# Reading a Strand-Rich Interface, One Mutation at a Time

The surface covered by this binder was built around an exposed, mostly hydrophobic strand near the start of the target chain. Aliphatic side chains and a phenylalanine lined it, a proline-rich loop followed it, and a few charged residues sat at its margins. The target was a bacterial CO dehydrogenase flavoprotein C-terminal domain-containing protein, and the binder was a minibinder of 79 residues. Every structure and every binding effect described here was computed, not measured.

Target sequence: MKPGDIVTAIIFPLPPENYAARYLKLGRNAIGDLAIVGVTALGYPDSSTPSGYAFRLALASVAPTPFVPAPAQTLLADTPISEAVIAEAAEAAMNACTPIDDVRGSARYRKLMVRNLTRQAITAVWEKIRQ

Starting binder sequence: SPPRYVRVPLDEARNADPEIRAELERVVSLAEAGFTIDDIRVDIRNPDGSTRRLSSASLSLEQRRAIVALLVRDFRRRN

In silico complex, binder last:
């Protein structure tokens, strides 16, 4: 890009056609509050994985930048999806992040909420993409 | 099949078709998390009024982050 250039459009890649996504957050009751925890889940069918699916996950407000719980994503790609596997992936996401204590909550509380919200987000996505 | 893309006009995104806006919501959520930054492209208006397209290979990581941040802020402000 050069000085004076004007960006007029962004061409953005889309996930595979049968994808779904869910964003969940735990806030402190005010619009515009920073989330105590935020979870984004994206999922789509993927014939290249043993489970037949791929998930992309991101955790907000548990690190200085968005945190990707890679072990949870790997588990969901490698293992047939079930409620038990989703719960295990949520546990892996909780164990992978290292939040700090702050005014929004203790590190322990935020890890437990990561597990809860991640389980819910993955469940919602899977319910939409399972066929 | 080839990868699918959506073209988001920065001046016209607020008037997007509802189905396109739902897809953009999902993409914006992933962009907030940094998922798809590697494969964006941008349309540039030249001083003479013509346009050109820059691929992600022609944009630094800092430039890609700045462009995505503008899209995210604009979308969230309107939705």
């Amino acid at each position: 890009m050069k000085p004076g250039d004007i960006v007029t459009a962004i061409i953005f890649p889309l996930p595979p056609e049968n994808y779904a996504a869910r964003y969940l957050k735990l806030g402190r009751n005010a619009i515009g509050d920073l989330a105590i925890v935020g979870v984004t889940a994206l999922g789509y069918p993927d014939s290249s994985t043993p489970s037949g699916y791929a998930f992309r996950l991101a955790l907000a407000s548990v690190a200085p930048t968005p945190f990707v719980p890679a072990p949870a994503q790997t588990l969901l790609a490698d293992t047939p999806i079930s409620e038990a596997v989703i719960a295990e992936a949520a546990e892996a996401a909780m164990n992978a992040c290292t939040p700090i204590d702050d005014v929004r909550g203790s590190a322990r509380y935020r890890k437990l909420m990561v597990r809860n919200l991640t389980r819910q987000a993955i469940t919602a996505v899977w319910e939409k993409i399972r066929q | 099949s080839p990868p699918r893309y959506v073209r988001v006009p920065l001046d016209e995104a607020r008037n997007a078709d509802p189905e396109i806006r739902a897809e953009l919501e999902r993409v914006v959520s992933l962009a907030e998390a940094g998922f798809t930054i590697d494969d964006i492209r941008v349309d540039i208006r030249n001083p003479d009024g013509s346009t050109r397209r820059l691929s992600s290979a022609s944009l630094s990581l800092e430039q890609r982050r700045a462009i995505v941040a503008l899209l995210v802020r604009d979308f969230r402000r309107r939705n």

In the starting model, the target strand from Ile6 to Pro13 formed backbone hydrogen bonds with two binder strands. Binder residues Val6 and Val8 paired with target Phe12 and Ile10, while binder Arg41, Asp43 and Arg45 paired with target residues between Ile6 and Ile11. Helices supplied further side chains around this core. This design was the first baseline.

## Round 1: Val8Gln and Asp43Asn

Two strand residues of the binder were changed together, Val8Gln and Asp43Asn. The predicted effect was negative, so the baseline stayed. Val8 had paired with the backbone of target Ile10. Asp43 had paired with Thr8 and Ala9 and lain against Ala9. The altered binder could not be placed reliably, so no new contacts can be read. Losing the aspartate's charge may have mattered, but the pair cannot be separated.

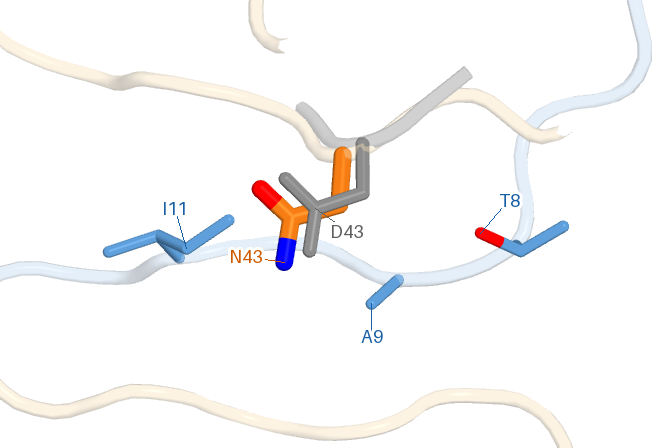
Asp43Asn near target residues Thr8, Ala9 and Ile11, with the old side chain in gray, the new one in orange and the target's residues in blue. The close-ups each come from a single predicted structure, whose polar contacts are dashed; some don't hold up in repeat predictions, and the text doesn't count them.

## Round 2: Asp43Tyr and Val68Trp

Asp43Tyr, in the second strand, was joined by Val68Trp, in the third helix. The predicted effect was strongly negative, and the baseline was kept. Asp43 had held the same backbone bonds to target Thr8 and Ala9, whereas Val68 had only grazed Phe12. Again no trustworthy placement emerged. Both mutations introduced large aromatic rings, and that added bulk may have been hard to accommodate.

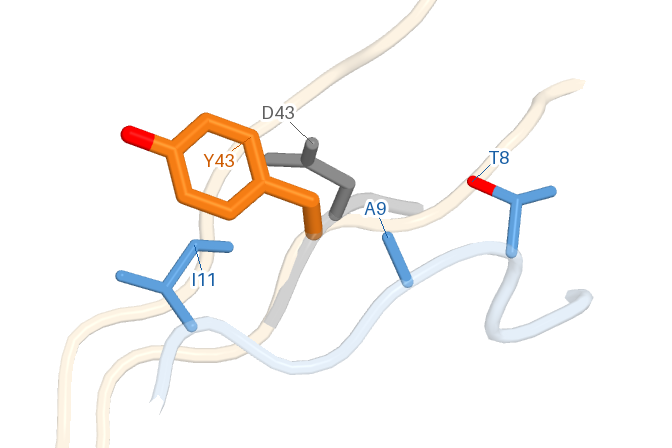
Asp43Tyr beside target residues Thr8, Ala9 and Ile11.

## Round 3: Arg4Thr and Arg26Ile

Arg4Thr, in a loop before the first strand, was paired with Arg26Ile, in the second helix. The predicted effect was roughly neutral, and the baseline did not change. Arg4's side chain had hydrogen-bonded to the backbone of target Pro15 and Pro16 and touched Glu17. Thr4 lost all of that but kept the backbone pairing with Leu14. Ile26 still met Tyr19, as Arg26 had, and binder Pro3 gained Pro13. Perhaps the arginine's outer contacts contributed little, though one change could have masked the other.

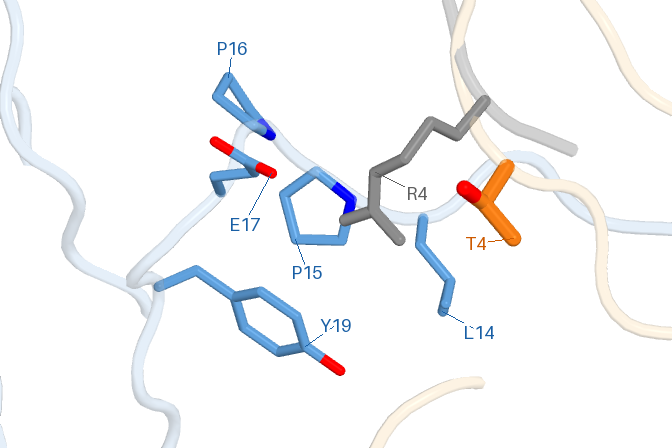
Arg4Thr and the surrounding target residues Leu14, Pro15, Pro16, Glu17 and Tyr19.

## Round 4: Asp43Pro

Here Asp43Pro was tested alone. The predicted effect was negative, leaving the baseline in place. Asp43 had bonded through its backbone to target Thr8 and Ala9, in the middle of the strand pairing; the proline variant had no dependable placement. Proline lacks the backbone N–H that other residues can offer for hydrogen bonding, which probably made it a poor fit here.

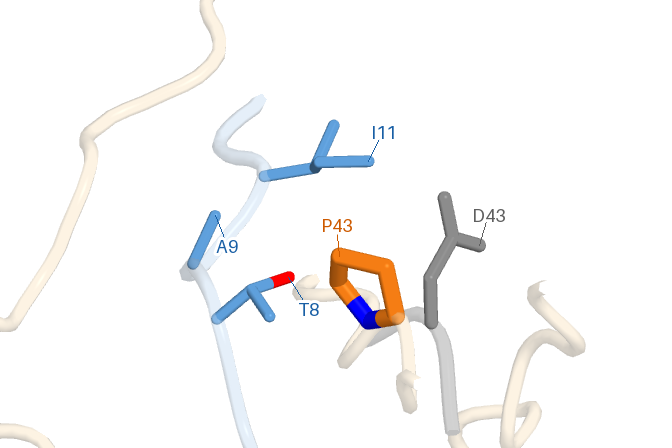
Asp43Pro at target residues Thr8, Ala9 and Ile11.

## Round 5: Val6Thr and Leu30Ile

Val6Thr, in the first strand, was combined with Leu30Ile, in the second helix. The predicted effect was positive, and the double mutant became the new baseline. Thr6 kept its backbone pairing with target Phe12 and its contact with Leu14, and added side-chain contact with Phe12. Ile30 kept Pro15 and Leu42 while gaining Phe12 and Tyr19. In exchange, binder Ile40 moved from Phe12 to Ile10, and Leu71 let go of Phe12. The broader hydrophobic contact of Ile30 may have helped, but the two mutations were never tested apart.

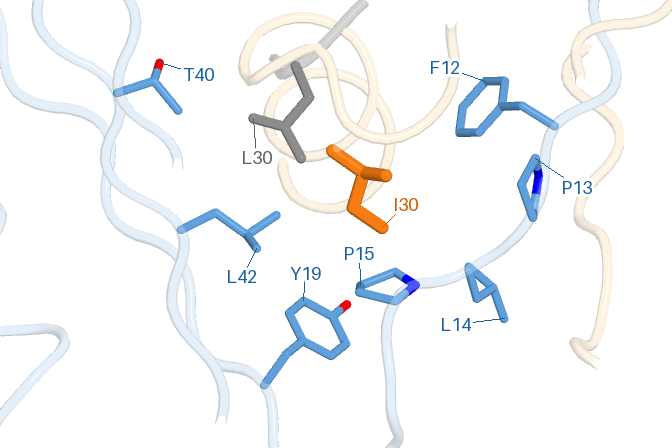
Leu30Ile among target residues Phe12, Pro13, Leu14, Pro15, Tyr19, Thr40 and Leu42.

## Round 6: Tyr5Phe

Tyr5Phe removed a single hydroxyl group from the first strand. The predicted effect was negative, so the baseline carried on unchanged. Tyr5 had touched target Ile11, Phe12 and Pro13, and Phe5 touched the same three. Around it, Ile40, Val68 and Leu71 gained Phe12 while Thr6 and Ile30 lost it. These contacts do not explain the result; the lost hydroxyl is the only chemical difference.

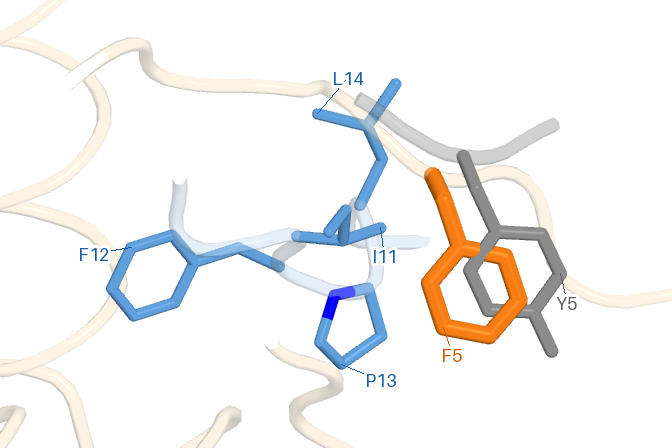
Tyr5Phe against target residues Ile11, Phe12, Pro13 and Leu14.

## Round 7: Ile67Phe

Ile67Phe enlarged a hydrophobic residue in the third helix. The predicted effect was strongly positive, and this variant became the baseline. Ile67 had touched target Ile10; Phe67 instead met Met1, and the binder settled into a shifted pose. There, binder Glu19 formed a salt bridge with target Lys128, hydrogen-bonded through its side chain to the backbone of Ala21, and touched Ala20. Ile30 gave up Phe12, Pro15 and Tyr19. The new charge pairing plausibly outweighed those losses.

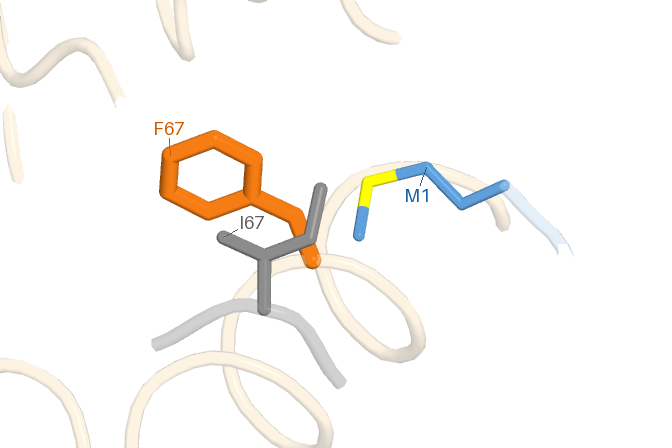
Ile67Phe and target residue Met1.

## Round 8: Pro3Arg and Phe35Tyr

Pro3Arg, near the binder's start, accompanied Phe35Tyr, in the loop after the second helix. The predicted effect was strongly negative, and the baseline held. Arg3 lay against target Pro13, which Pro3 had scarcely met. Phe35 had touched Val68, while Tyr35 met Leu14, Pro15, Leu42 and Tyr44 in a shifted pose. Glu19 lost Ala20, Ala21 and Lys128. Losing that salt bridge probably hurt, whichever mutation caused it.

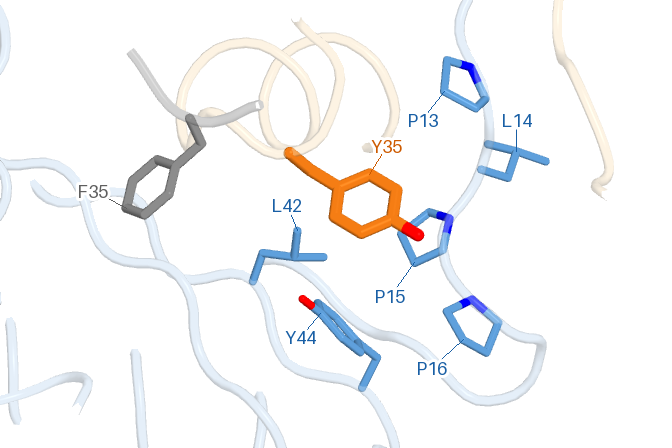
Phe35Tyr near target residues Pro13, Leu14, Pro15, Pro16, Leu42 and Tyr44.

## Round 9: Ala33Val

Ala33Val added bulk to the second helix. The predicted effect was strongly negative; the baseline remained. Ala33 had touched only target Pro66. Val33 reached Thr40, Leu42, Arg56 and Leu57, and its backbone hydrogen-bonded to Arg56. Yet the pose shifted, and Glu19 lost all its contacts with Ala20, Ala21 and Lys128. The larger side chain may have been incompatible with the earlier placement.

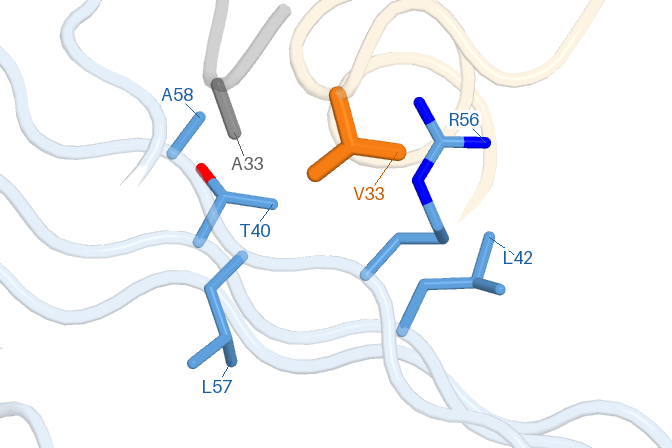
Ala33Val facing target residues Thr40, Leu42, Arg56, Leu57 and Ala58.

## Round 10: Phe35Tyr and Ile44Val

Phe35Tyr returned, this time with Ile44Val in the second strand. The predicted effect was strongly negative, and the baseline was retained. Tyr35 again left target Val68 for Leu14, Pro15, Leu42 and Tyr44. Ile44 had touched Asp5 and Val7; Val44 kept only Val7. In the shifted pose, Ile30 regained Pro15, Tyr19 and Leu42, but Glu19 lost its three partners. The missing salt bridge is again a likely contributor, with the two mutations unresolved.

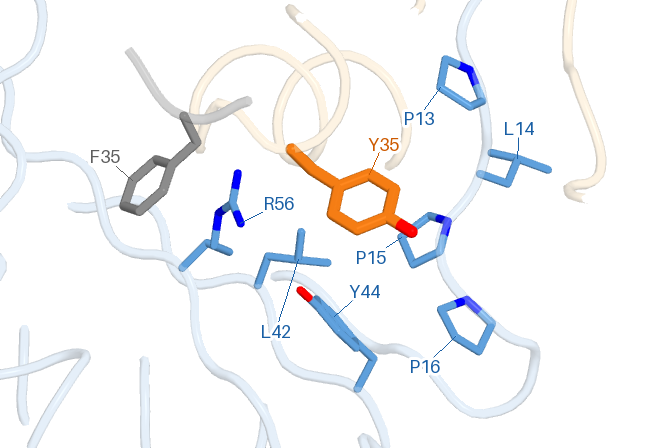
Phe35Tyr with target residues Pro13, Leu14, Pro15, Pro16, Leu42, Tyr44 and Arg56.

## Round 11: Phe35Tyr

Phe35Tyr was now made by itself. The predicted effect was strongly negative, so the baseline was untouched. Tyr35 exchanged target Val68 for the same four residues, Leu14, Pro15, Leu42 and Tyr44, and Glu19 once more lost Ala20, Ala21 and Lys128. This mutation was therefore enough to produce the loss on its own. The tyrosine's added polar hydroxyl may have favored the alternative pose.

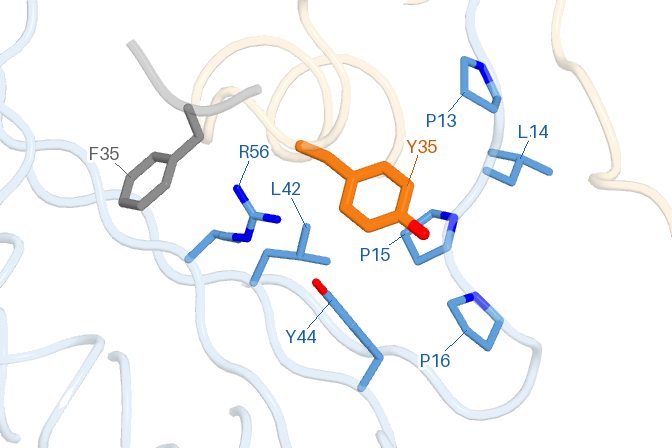
Phe35Tyr on its own, with target residues Pro13, Leu14, Pro15, Pro16, Leu42, Tyr44 and Arg56.

## Round 12: Leu71Phe

Leu71Phe placed an aromatic ring in the third helix. The predicted effect was strongly negative, and the baseline survived. Leu71 had touched target Ile10; Phe71 touched both Ile10 and Phe12. However, the pose shifted, Thr6 lost Phe12, and Glu19 lost Ala20 and its bond to Ala21. The ring's extra size may have cost more elsewhere than it gained locally.

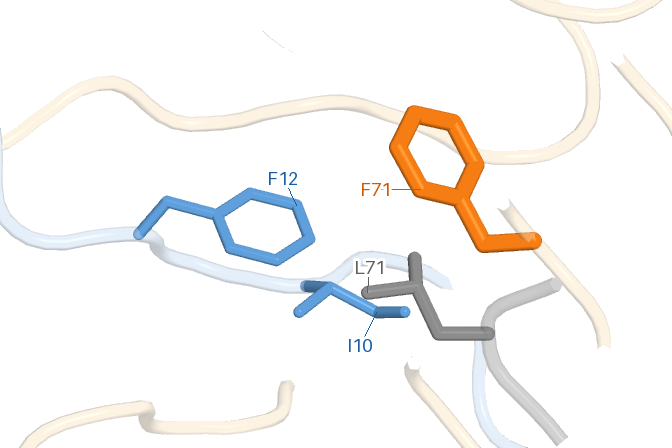
Leu71Phe at target residues Ile10 and Phe12.

## Round 13: Ile44Val

Ile44Val, in the second strand, was tested alone. The predicted effect was strongly negative, and the baseline stood. Ile44 had touched target Asp5 and Val7, but Val44 kept only Asp5. Elsewhere, Glu19 lost its hydrogen bond to Ala21's backbone and Arg26 lost Arg56. The shorter side chain probably filled the site less well, although so small a trim hardly accounts for so large an effect.

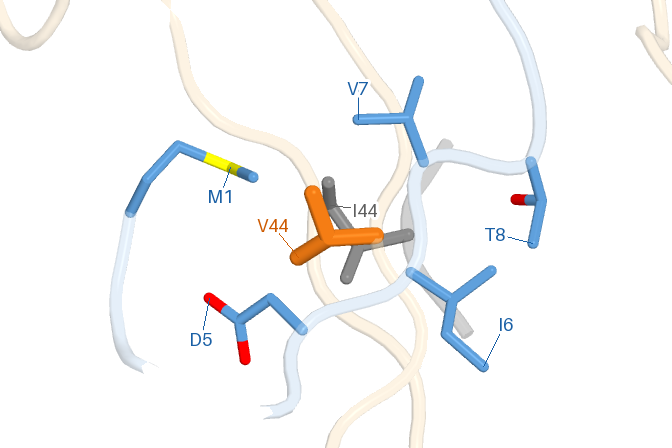
Ile44Val around target residues Met1, Asp5, Ile6, Val7 and Thr8.

## Round 14: Ser29Asn and Ile44Val

Ser29Asn, in the second helix, was added to Ile44Val. The predicted effect was strongly negative; the baseline did not move. Ser29 had touched target Pro66, whereas Asn29 met Thr40. Val44 this time kept Val7 and lost Asp5. The pose shifted, with Glu19 losing Ala20 and Ala21. Ile44Val had already been harmful alone, perhaps through its smaller size, so the share due to Ser29Asn stayed unknown.

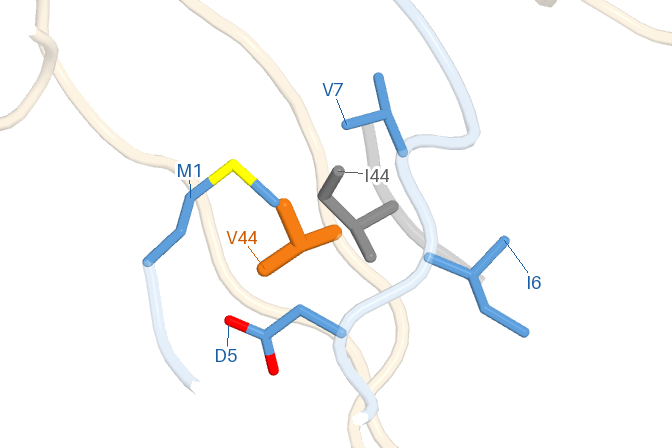
Ile44Val alongside target residues Met1, Asp5, Ile6 and Val7.

## Round 15: Ser29Asn and Ala33Val

Ser29Asn and Ala33Val enlarged two positions on the second helix. The predicted effect was strongly negative, and the baseline persisted. Both original residues had touched target Pro66. Asn29 made only marginal contact with Tyr23, and Val33 met Ala60. Glu19 lost Ala20, Ala21 and Lys128. Extra bulk on this helix face may have been unwelcome, as Ala33Val alone had suggested.

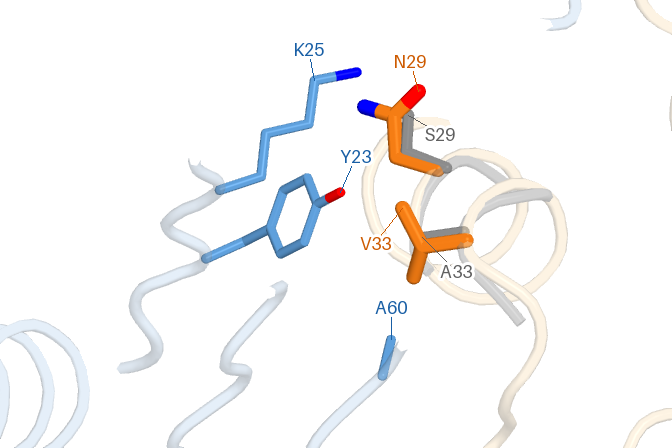
Ser29Asn and Ala33Val near target residues Tyr23, Lys25 and Ala60.

## Round 16: Glu19Leu

Glu19Leu replaced an acidic residue of the second helix with a hydrophobic one. The predicted effect was strongly negative, and the baseline was kept. Glu19 had bridged to target Lys128, bonded to the backbone of Ala21 and touched Ala20. Leu19 held no lasting contact, and neighboring Ala22 lost Tyr23. Leucine has no charge with which to pair the lysine, the likeliest reason for the drop.

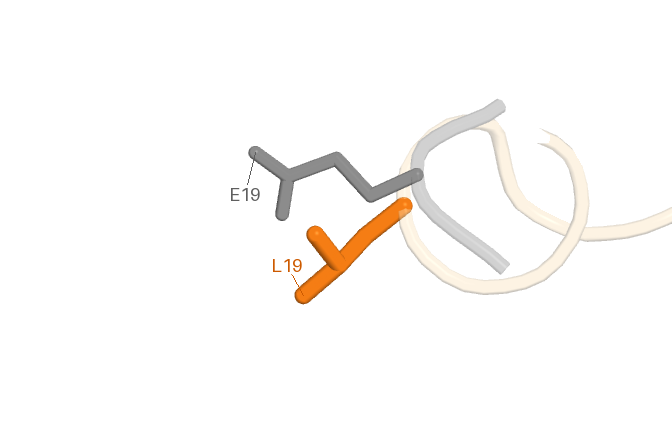
Glu19Leu, with no target residue close enough to be drawn.

## Round 17: Arg4Trp

Arg4Trp put a large aromatic residue in the loop before the first strand. The predicted effect was strongly negative, leaving the baseline as before. Arg4 had paired through its backbone with target Leu14 and touched its side chain. The tryptophan variant had no reliable placement. Since threonine had been tolerated here in an earlier background, tryptophan's bulk is a reasonable suspect.

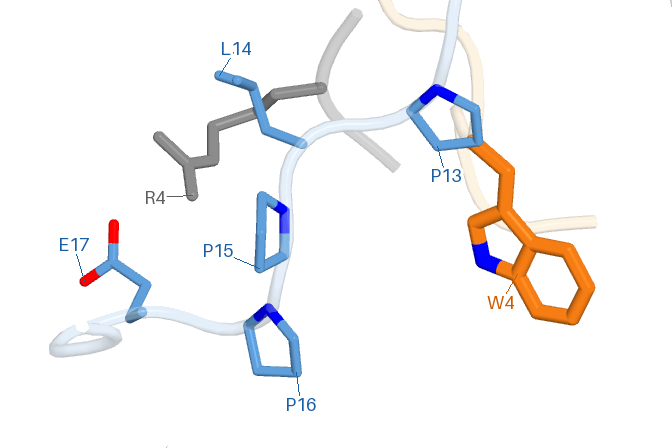
Arg4Trp by target residues Pro13, Leu14, Pro15, Pro16 and Glu17.

## Round 18: Asn15Leu

Asn15Leu altered the first helix. The predicted effect was strongly negative, so the baseline endured. Neither Asn15 nor Leu15 held steady contact with the target. Still, the pose shifted: Thr6 lost Phe12, and Glu19 lost Ala20 and Ala21, while Arg26 gained Tyr19 and Ile30 gained Pro15. Direct contacts at this position do not explain the result.

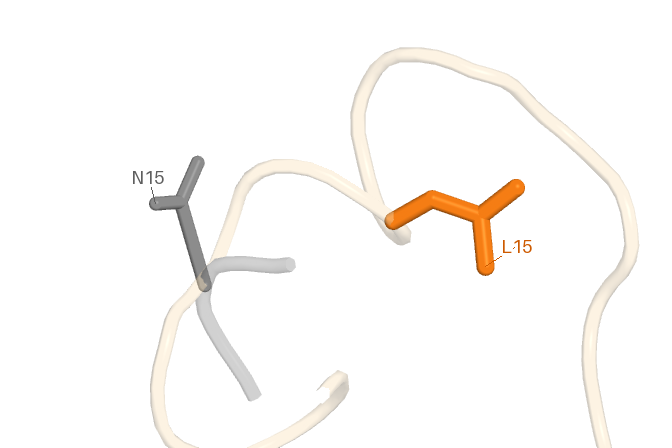
Asn15Leu, a position with no target residue close enough to be drawn.

## Round 19: Arg78Phe

Arg78Phe changed the far end of the third helix. The predicted effect was strongly negative, and the baseline was retained. Arg78's side chain had hydrogen-bonded to the backbone of target Val7; Phe78 found no steady partner. The pose shifted, and Glu19 lost Ala20, Ala21 and Lys128. Phenylalanine cannot replace the arginine's polar bond, which probably contributed.

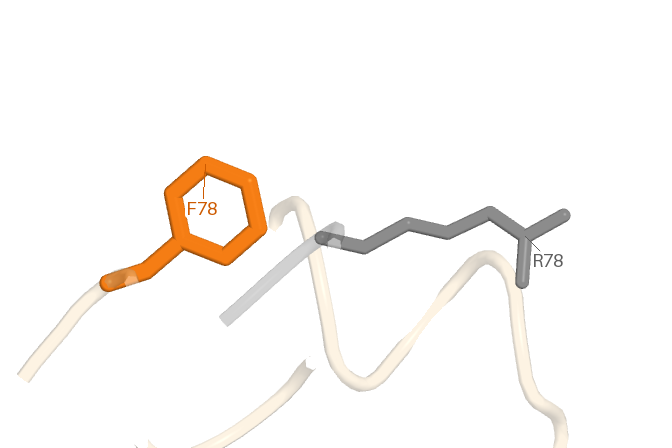
Arg78Phe, with no target residue close enough to be drawn.

## What this target wants from a binder

The best design overall was the variant from round 7, carrying Val6Thr, Leu30Ile and Ile67Phe. Its predicted effect relative to the start was strongly positive.

Final binder sequence: SPPRYTRVPLDEARNADPEIRAELERVVSIAEAGFTIDDIRVDIRNPDGSTRRLSSASLSLEQRRAFVALLVRDFRRRN

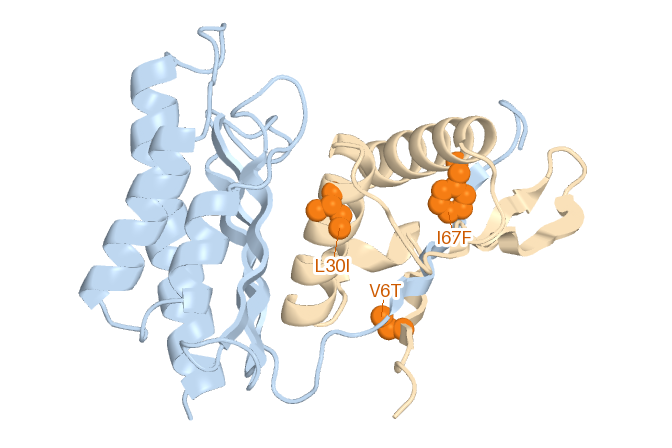
The whole final complex, with the target in pale blue, the binder in pale orange and the side chains that differ from the start as orange spheres.

The predictions favored a binder that pairs its backbone with the target strand from Ile6 to Pro13 and surrounds it with well-fitted hydrophobic side chains. At position 43, aspartate was preferred to asparagine, tyrosine and proline, though only proline was tested alone. Position 5 favored tyrosine over phenylalanine, and position 44 isoleucine over valine. Threonine at 6 and isoleucine at 30 were favored as a pair, with their separate shares unknown.

On the helices, the predictions favored phenylalanine at 67, near Met1, but leucine at 71, near Ile10: an aromatic ring was not a universal improvement. They also favored small alanine at 33, arginine at 78 for the backbone of Val7, and glutamate at 19 for Lys128 and the backbone of Ala21. Each later variant that could be placed reliably lost at least that bond to Ala21, making Glu19 a useful warning sign, though not a proven cause.

The mutations to avoid were tryptophan at 4, tyrosine at 35 and leucine at 15, the last without any contact to explain it. Val8Gln, Val68Trp, Pro3Arg and Ser29Asn appeared only in unfavorable combinations, so their own effects remained open.